# Shaping a minibinder for a Pseudonocardia HAMP domain-containing protein

The target is a HAMP domain-containing protein from Pseudonocardia.

Target sequence: MVDVHLDPERLRGHARRVETLADGLARGRRDVDRARPGDRAELDRITGDVGRVADRLTVLAAELRAAARAAEEADRAQREVVVRLAGDSPIVDALAGRVT

Starting binder sequence: KKKEEEILKKVLKELKKIEKQLKEIKEELKEIFSGSFSIMRGKRPPKKGPSPDAKKLAKFFDKVSFDIDEILNALKKWIILMIIVIKSIEKKEK

Backbone model:
Amino acid sequence: MVDVHLDPERLRGHARRVETLADGLARGRRDVDRARPGDRAELDRITGDVGRVADRLTVLAAELRAAARAAEEADRAQREVVVRLAGDSPIVDALAGRVT
Amino acid sequence: KKKEEEILKKVLKELKKIEKQLKEIKEELKEIFSGSFSIMRGKRPPKKGPSPDAKKLAKFFDKVSFDIDEILNALKKWIILMIIVIKSIEKKEK
């Protein structure tokens, strides 16, 4: 018996994994920045690009956490039979099985 | 000099690990979002046509997948450039 639906805890688990990746990437960027004593312009551009990637990973983690919250709210809404009220969240509507 | 090369190699190893893990996360998310409709096969789900709810879930995953793909592309470019820089340092040392 496996709960493979939009399980909020699985989504939060992946959000934590993504944040760990973001932290590791940010740390790697700092290590590269400290390690290069010469004027390697390619490394300067790379460290900037890596910073943007780390920021994108942080945003992704936030999106996954939002999906986890929506999954919890949809589950609660189904139990309370409040499906008649229009949801403002597309994710909540999708999880509730509503036709919109 | 040698310290620099060692640090860059360590970072390169971590970048490859991050790329692999992010690819794995993408595949696991794909399974989560697509599996939400197929696991109820015994419940007599409706026909093959995607419902409005399935479309919204697919759109959400498409956005997430696109964001992940952009990140992977940037990582791939950075990994390639790091390899080139490391090899350049090794050549100078010899």
């Amino acid at each position: 018996m496996v709960d493979v639906h939009l399980d909020p805890e699985r989504l939060r688990g992946h959000a934590r994994r993504v944040e760990t990746l973001a932290d590791g990437l940010a740390r790697g960027r700092r290590d590269v920045d400290r390690a290069r004593p010469g004027d390697r312009a390619e490394l300067d551009r790379i460290t900037g690009d890596v910073g943007r990637v780390a920021d994108r990973l942080t945003v992704l983690a936030a999106e996954l956490r939002a999906a986890a919250r929506a999954a919890e709210e949809a589950d609660r809404a189904q139990r309370e039979v409040v499906v008649r009220l229009a949801g403002d969240s597309p994710i909540v509507d999708a999880l509730a099985g509503r036709v919109t | 000099k040698k310290k620099e090369e060692e640090i860059l190699k360590k970072v390169l190893k971590e970048l490859k690990k991050i790329e692999k893990q992010l690819k794995e996360i993408k595949e696991e998310l794909k399974e989560i979002f697509s599996g939400s409709f197929s696991i109820m096969r015994g419940k007599r789900p409706p026909k093959k046509g995607p419902s409005p709810d399935a479309k919204k879930l697919a759109k959400f995953f498409d956005k997430v997948s696109f964001d992940i793909d952009e990140i992977l592309n940037a990582l791939k470019k950075w990994i390639i450039l790091m390899i080139i820089v490391i090899k350049s340092i090794e050549k100078k040392e010899k």

All structures and outcomes here are model predictions, and none has been tested by experiment.

## The helix ends and the faces between them

Q: Trial 1 changes the binder by Glu4Lys, Glu70Tyr and Lys92Ile. Should I worry about binding?

A: Yes, it is predicted to worsen, so the starting design remains the running best. On the first helix, Lys4 gains a hydrogen bond to the backbone of target Arg36, but brings positive charge near that arginine. On the second, Tyr70 trades a salt bridge with target Arg56 for packing, while Ile92 removes a like charge near target Arg40. The lost bridge may contribute, though no change is isolated.

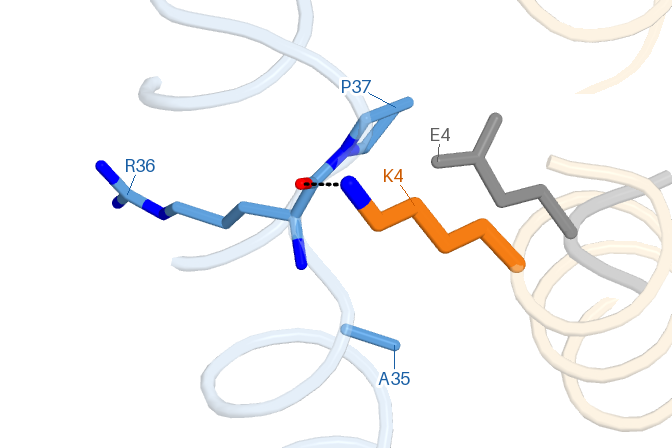
Glu4Lys beside target Ala35, Arg36 and Pro37, with the old side chain gray, the new one orange and target residues blue. In every panel, a dashed line is a polar contact in that particular model; the description keeps to bonds found in a majority of the models.

Q: In trial 2, do Glu4Val, Leu29Phe and Trp78Ile increase binding, decrease it or leave it unchanged?

A: Predicted binding is about unchanged, and none is kept. Val4 holds target Ala35 but releases Pro37. Phe29 exchanges target His14 for Leu11, still touching Leu64. The smaller Ile78 leaves target Leu25 and Ile46, keeps Val50, and picks up Asp49 and Val53. These trades may roughly cancel.

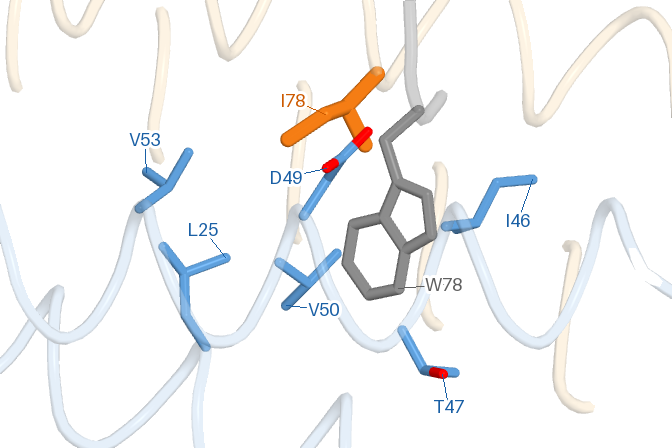
Trp78Ile among target Leu25, Ile46, Asp49, Val50 and Val53.

Q: Do Phe60Tyr and Lys92Leu, in trial 3, improve the fit to the target?

A: No, predicted binding is far worse, and both are dropped. Binder Phe60 rests against target Ala67, where an added hydroxyl might lack a partner. Leu92 removes the positive charge near target Arg40. The model cannot place this binder reliably, so no new contacts point to a cause.

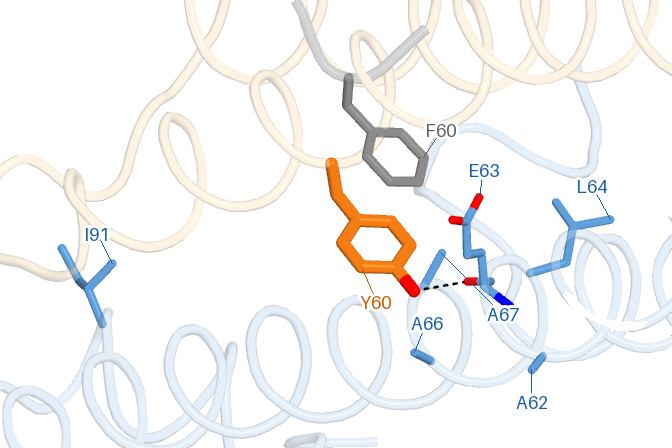
Phe60Tyr near target Glu63, Leu64, Ala66 and Ala67.

Q: Could Leu15Met, Ile18Tyr and Leu75Glu wreck binding in trial 4?

A: Yes, it is predicted to fall steeply, and the running best stands. All three original residues lie near target Leu25, with binder Ile18 also against target Leu21. A bulky ring and a carboxylate plausibly suit this greasy patch poorly, but without a dependable bound structure that is only an inference.

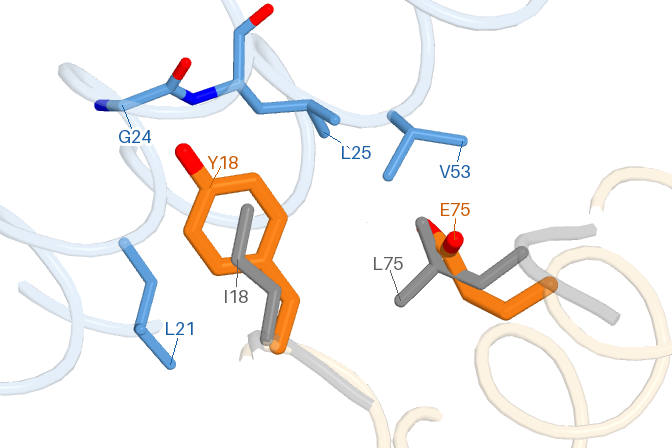
Ile18Tyr and Leu75Glu, laid onto the earlier design's pose, near target Leu21, Gly24, Leu25 and Val53.

Q: How would you classify the effect of Glu4Asp and Ile89Glu on binding in trial 5?

A: Increased, by prediction, and this becomes the running best. Asp4 keeps target Ala35 and loses Pro37. Glu89, like the isoleucine before it, only grazes target Arg40, while binder Trp78 gains target Asp49 and Val53. Extra negative charge may suit this arginine-rich end of the target, but neither change forms a salt bridge here, and the contacts leave the gain largely unexplained.

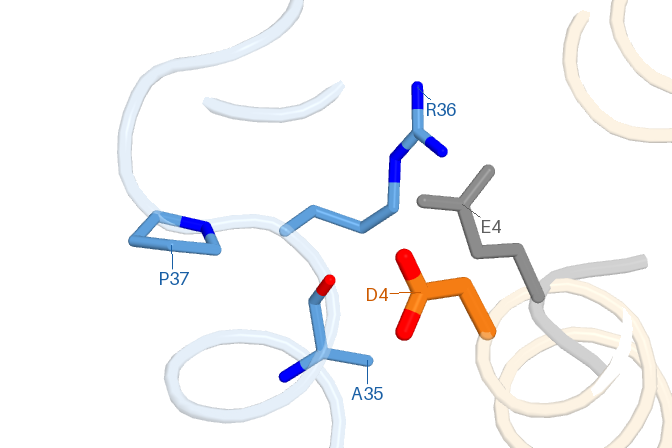
Glu4Asp beside target Ala35, Arg36 and Pro37.

## The middle of the interface

Q: Does Trp78Leu, alone in trial 6, improve complementarity?

A: Yes, modelled binding improves, and the change is carried forward. Leu78 keeps target Asp49 and Val50 but gives up Val53, and the binder shifts. Its Ile7, Lys17 and Ile18 now reach target Val32, Leu21 and Leu57 respectively, while its Asp4, Val11 and Ile25 lose some packing. Replacing the broad indole with leucine may let the helices settle more comfortably.

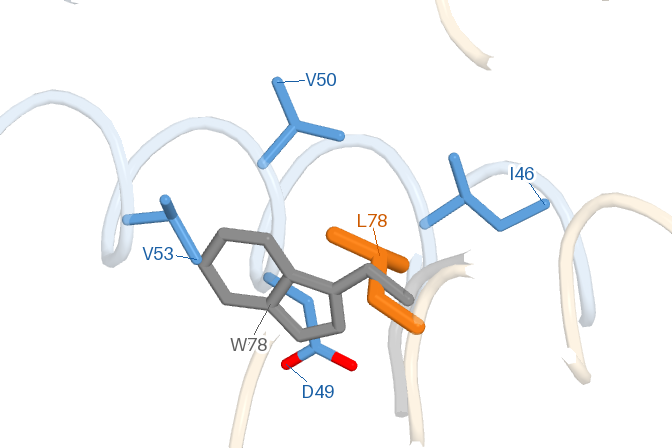
Trp78Leu, with the old binder laid onto the new pose, near target Ile46, Asp49, Val50 and Val53.

Q: Trial 7 brings Leu22His, Ile25Pro and Glu70Arg. Is there cause for concern?

A: Yes, predicted binding is much worse, and all are discarded. No trustworthy complex emerges, but each change is chemically suspect. Histidine puts a polar ring where binder Leu22 meets target Leu57. Proline can disrupt the helix where binder Ile25 lies against target His14 and Arg17. Arg70 brings positive charge toward target Arg56.

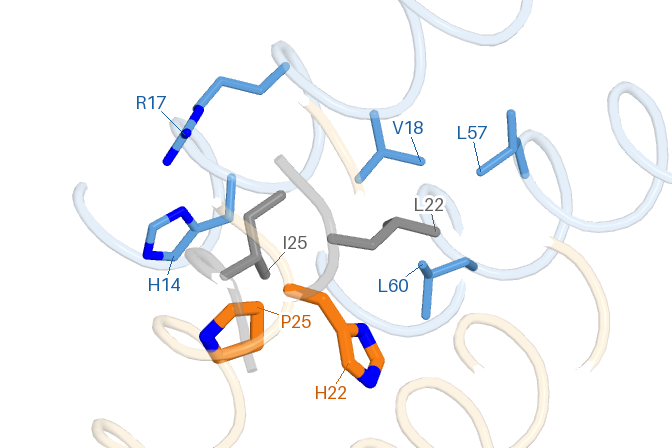
Ile25Pro and Leu22His, laid onto the earlier design's pose, near target His14, Arg17, Val18, Leu57 and Leu60.

Q: With Leu22Ile and Ser36Val in trial 8, is binding increased, decreased or unchanged?

A: Decreased, by a large predicted margin, so neither is kept. Ile22 retains target Leu57 and adds Leu21, though binder Lys17 loses that leucine. Val36, like serine, only brushes target Val4 and Leu6. These contacts do not explain so large a drop. Both new side chains branch close to the backbone, which might strain the binder's first helix.

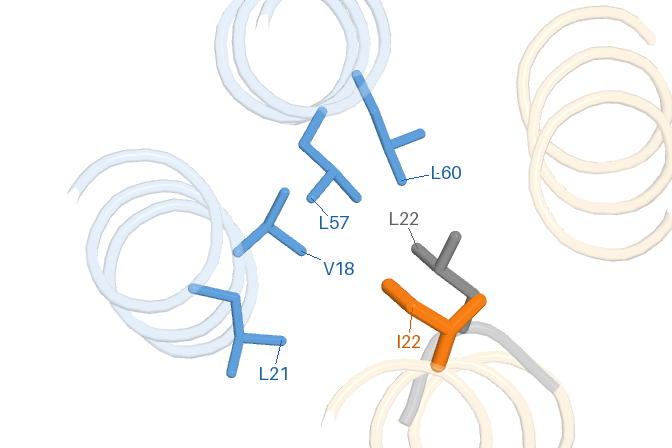
Leu22Ile among target Val18, Leu21, Leu57 and Leu60.

Q: Do Ile7Leu, Ile18Thr and Val64Ile make for a better interface in trial 9?

A: Yes, computed binding improves, and all three enter the running best. Leu7 keeps target Asp31 but loses Val32. Thr18, though smaller and more polar, retains target Leu21, Leu25 and Leu57. The longer Ile64 adds target Glu63 to Leu60 and Leu64. The binder shifts again, bringing its Val11 and Leu15 onto target Val50 while its Lys63, Leu81 and Val85 shed some packing. The new seating may explain the gain, but no single change can claim it.

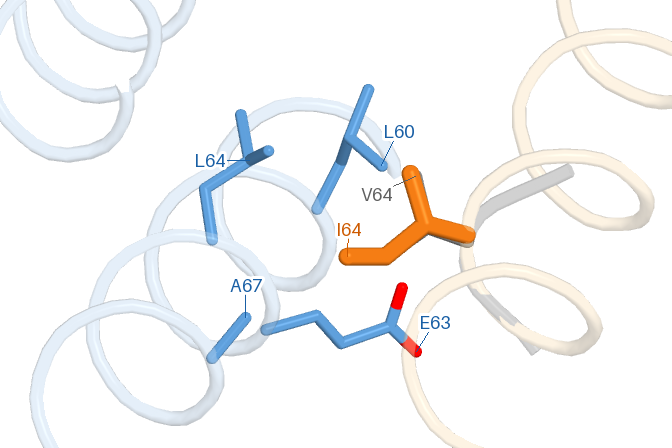
Val64Ile against target Leu60, Glu63, Leu64 and Ala67.

Q: Should I be uneasy about Ile25Val in trial 10?

A: No, it seems to leave predicted binding alone, and the running best stays. The shorter valine still meets target His14 but no longer reaches Arg17, and binder Leu81 slips off target Ile46. The extra carbon of isoleucine appears dispensable.

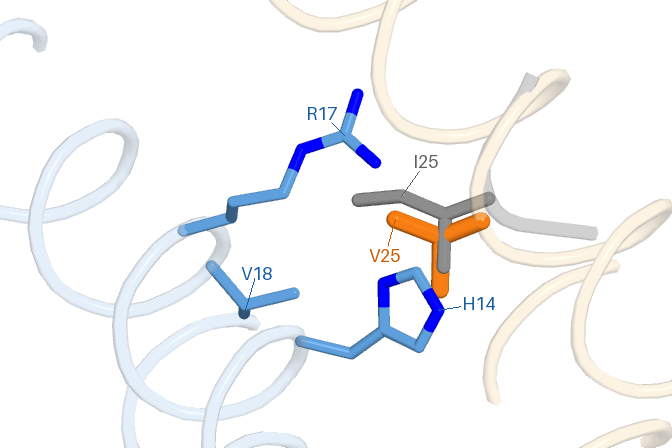
Ile25Val beside target His14, Arg17 and Val18.

## Along the binder's second helix

Q: In trial 11, does Leu57Tyr raise binding, lower it or make no difference?

A: The prediction is about unchanged, so leucine stays. Binder Leu57 lies against target Leu6, Ala70 and Ala71, and tyrosine keeps all but Ala70. This alanine-rich surface seems to accommodate a ring without rewarding it.

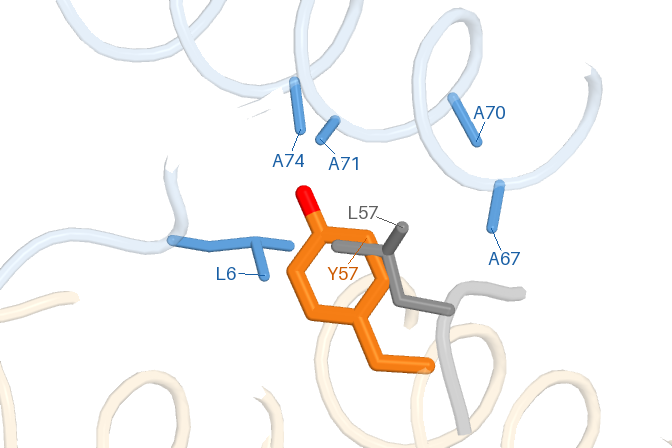
Leu57Tyr near target Leu6, Ala67, Ala70, Ala71 and Ala74.

Q: Is the fit any better with Lys3Glu, Glu14Ala and Leu81Lys in trial 12?

A: No, modelled binding is much the same, and none is retained. Binder position 3 has no lasting contact either way. Ala14 loses target Gly24 and scarcely reaches Leu25. Lys81 still packs against target Ile46, as its long hydrocarbon stem allows, and adds a salt bridge to Asp49, with no net benefit.

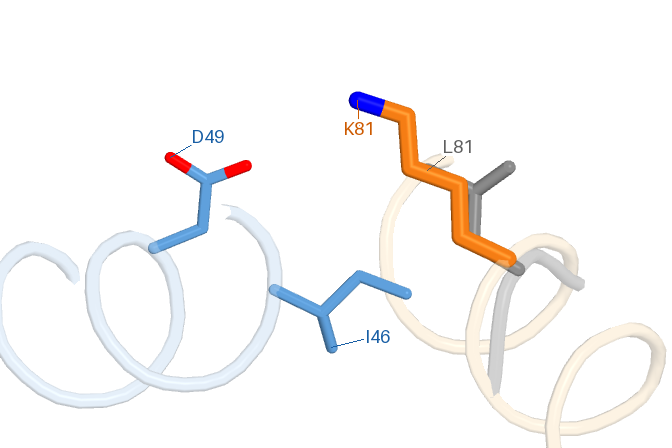
Leu81Lys beside target Ile46 and Asp49.

Q: Might Asp53Gly and Leu81Lys spoil binding in trial 13?

A: No, it is expected to hold about level, and the running best is unchanged. With no side chain, Gly53 all but loses target Ala74, while binder Met40 gains target Val4. Lys81 again touches target Ile46 and pairs with Asp49. Competition from water may make that bridge worth little.

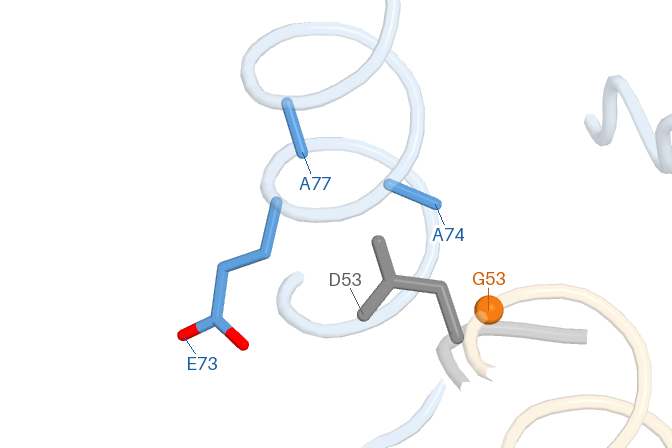
Asp53Gly near target Glu73, Ala74 and Ala77.

Q: Where does Glu89Leu, in trial 14, fall: increased, decreased or unchanged binding?

A: About unchanged in the model, so glutamate stays. In the running best, binder Glu89 now forms a salt bridge with target Arg36. Leucine loses it and only skims target Arg40. This bridge appears optional, which cautions against crediting trial 5 to charge alone.

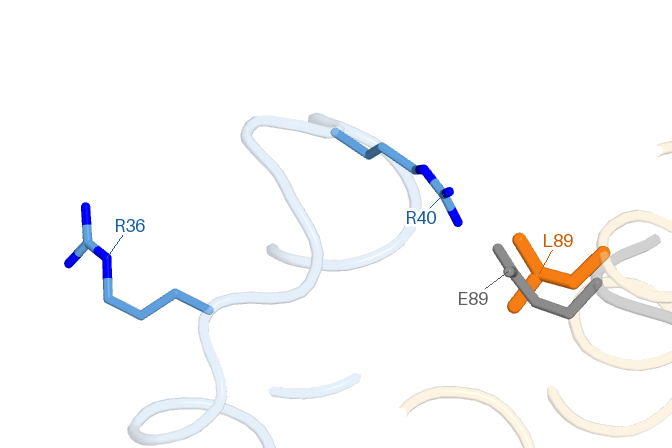
Glu89Leu near target Arg36 and Arg40.

## The two ends of the interface

Q: Does Phe33Ser improve complementarity in trial 15?

A: No, predicted binding barely moves, and the change is set aside. Binder Phe33 covers target Leu6 and Leu11, whereas the small, polar serine makes no stable contact. Binder Phe61 now meets target Leu11, and may partly compensate.

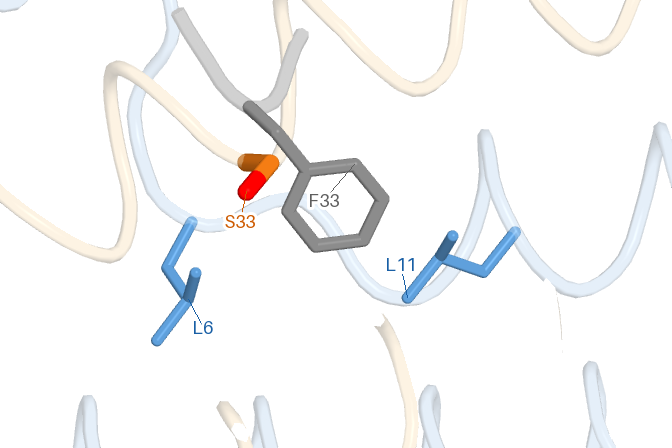
Phe33Ser near target Leu6 and Leu11.

Q: Need I fear for binding with Phe60Asn and Leu81Lys in trial 16?

A: No, the prediction stays about the same, as does the running best. Asn60 largely withdraws from target Ala66, Ala67 and Ala70, which phenylalanine covers. Lys81 repeats its contacts with target Ile46 and Asp49, and binder Ile39, Lys63 and Val85 gain packing. A polar residue is tolerated at position 60 here, so polarity alone is a weak explanation for trial 3.

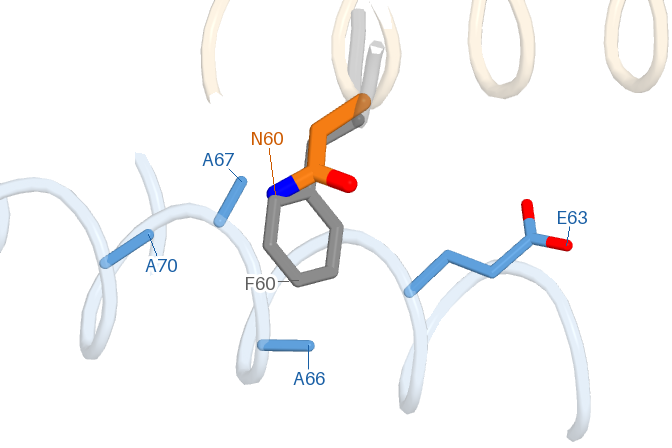
Phe60Asn beside target Glu63, Ala66, Ala67 and Ala70.

Q: Is binding stronger, weaker or unchanged with Leu8Ile in trial 17?

A: Essentially unchanged, as computed, so leucine remains. The differently branched isoleucine hardly reaches target Val32, against which binder Leu8 packs. Meanwhile binder Phe61 and Lys63 gain packing on target Leu11 and Glu63. The Val32 contact seems to matter little by itself.

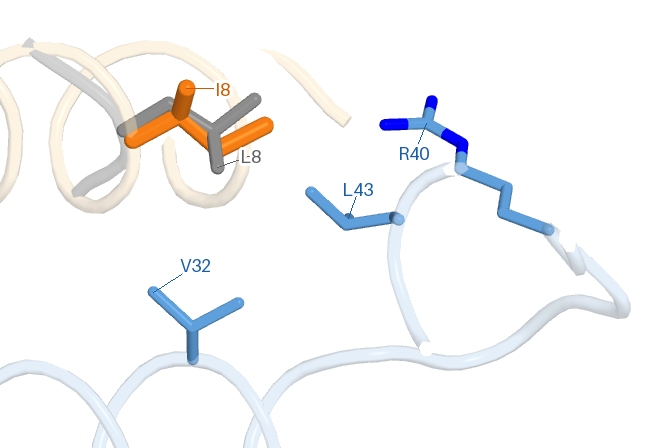
Leu8Ile near target Val32, Arg40 and Leu43.

Q: Do Glu14Ala and Gly35Pro give a better match to the target in trial 18?

A: No, expected binding is similar, and neither is adopted. Ala14 again gives up target Gly24, Pro35 loses glycine's faint touch on target Val4, and binder Leu81 leaves target Ile46. Proline may be tolerated because position 35 lies near the end of its helix and contributes little contact.

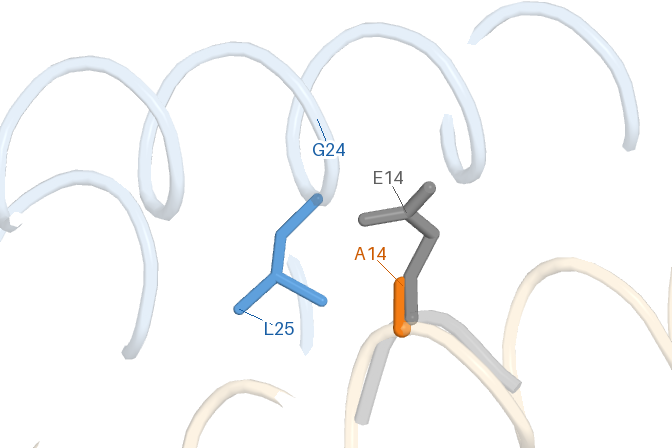
Glu14Ala beside target Gly24 and Leu25.

Q: Should Leu8Met, Glu28Ala and Leu57Tyr worry me in trial 19?

A: No, predicted binding is about the same, and the running best is retained. The longer Met8 keeps target Val32 and reaches Leu43. Tyr57 matches leucine's contacts with target Leu6, Ala70 and Ala71. Ala28 forfeits packing and a hydrogen bond with target His14, plus a salt bridge with Arg17. Either those links are worth little or the other changes offset their loss.

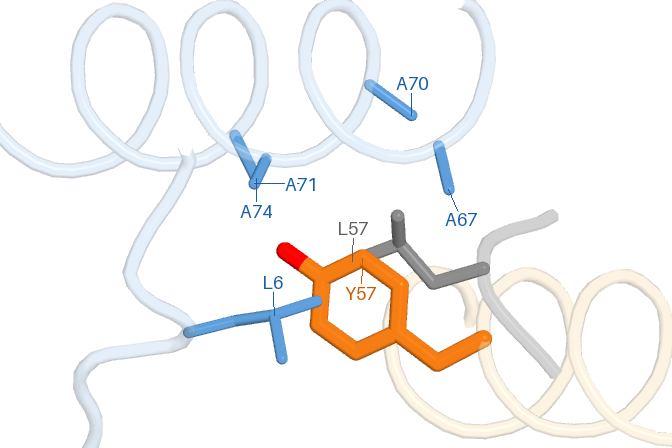
Leu57Tyr among target Leu6, Ala67, Ala70, Ala71 and Ala74.

## The whole interface

The overall best is the design from trial 9, carrying Glu4Asp, Ile7Leu, Ile18Thr, Val64Ile, Trp78Leu and Ile89Glu. It is predicted to bind far better than the start, with a confidently modelled interface.

Final binder sequence: KKKDEELLKKVLKELKKTEKQLKEIKEELKEIFSGSFSIMRGKRPPKKGPSPDAKKLAKFFDKISFDIDEILNALKKLIILMIIVIKSEEKKEK

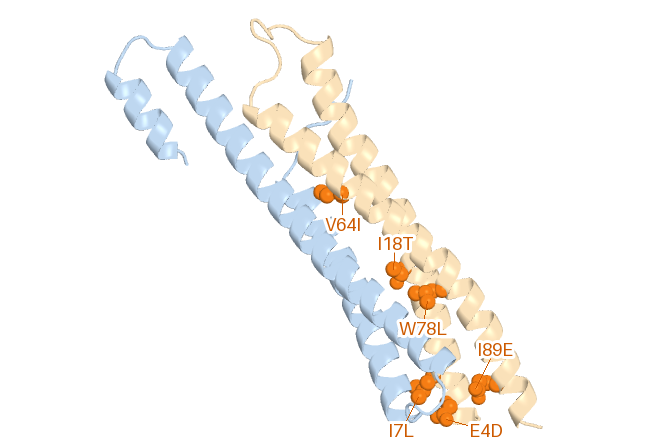
The final complex, with the target pale blue, the binder pale orange and side chains that differ from the start as orange spheres.

The predictions favor a mostly aliphatic face across both binder helices. Val11, Leu15, Thr18 and Leu22 on the first, and Ile64, Ile68, Ile71, Leu75 and Leu78 on the second, cover target Leu21, Leu25, Val50, Val53, Leu57, Leu60 and Leu64. Moderate size appears to suit this core. Leucine over tryptophan at binder position 78 is the only improvement traced to a single change.

Around the core, the favored design pairs binder Asp4 and Glu89 with target Arg36, Glu24 and Glu28 with target Arg17, and Glu70 with target Arg56. Individual bridges can be expendable, and adding one through binder Lys81 brings no predicted gain. Binder positions 8, 33 and 57 accept the alternatives tried.

The predictions argue for keeping binder Leu22, and for avoiding a bulky ring at 18, charge at 75, mid-helix proline at 25 and positive residues facing the target's arginines. Valine at 36 and the pairing of Tyr60 with Leu92 also warrant caution. Each of these warnings comes from combined changes, so the individual causes remain uncertain.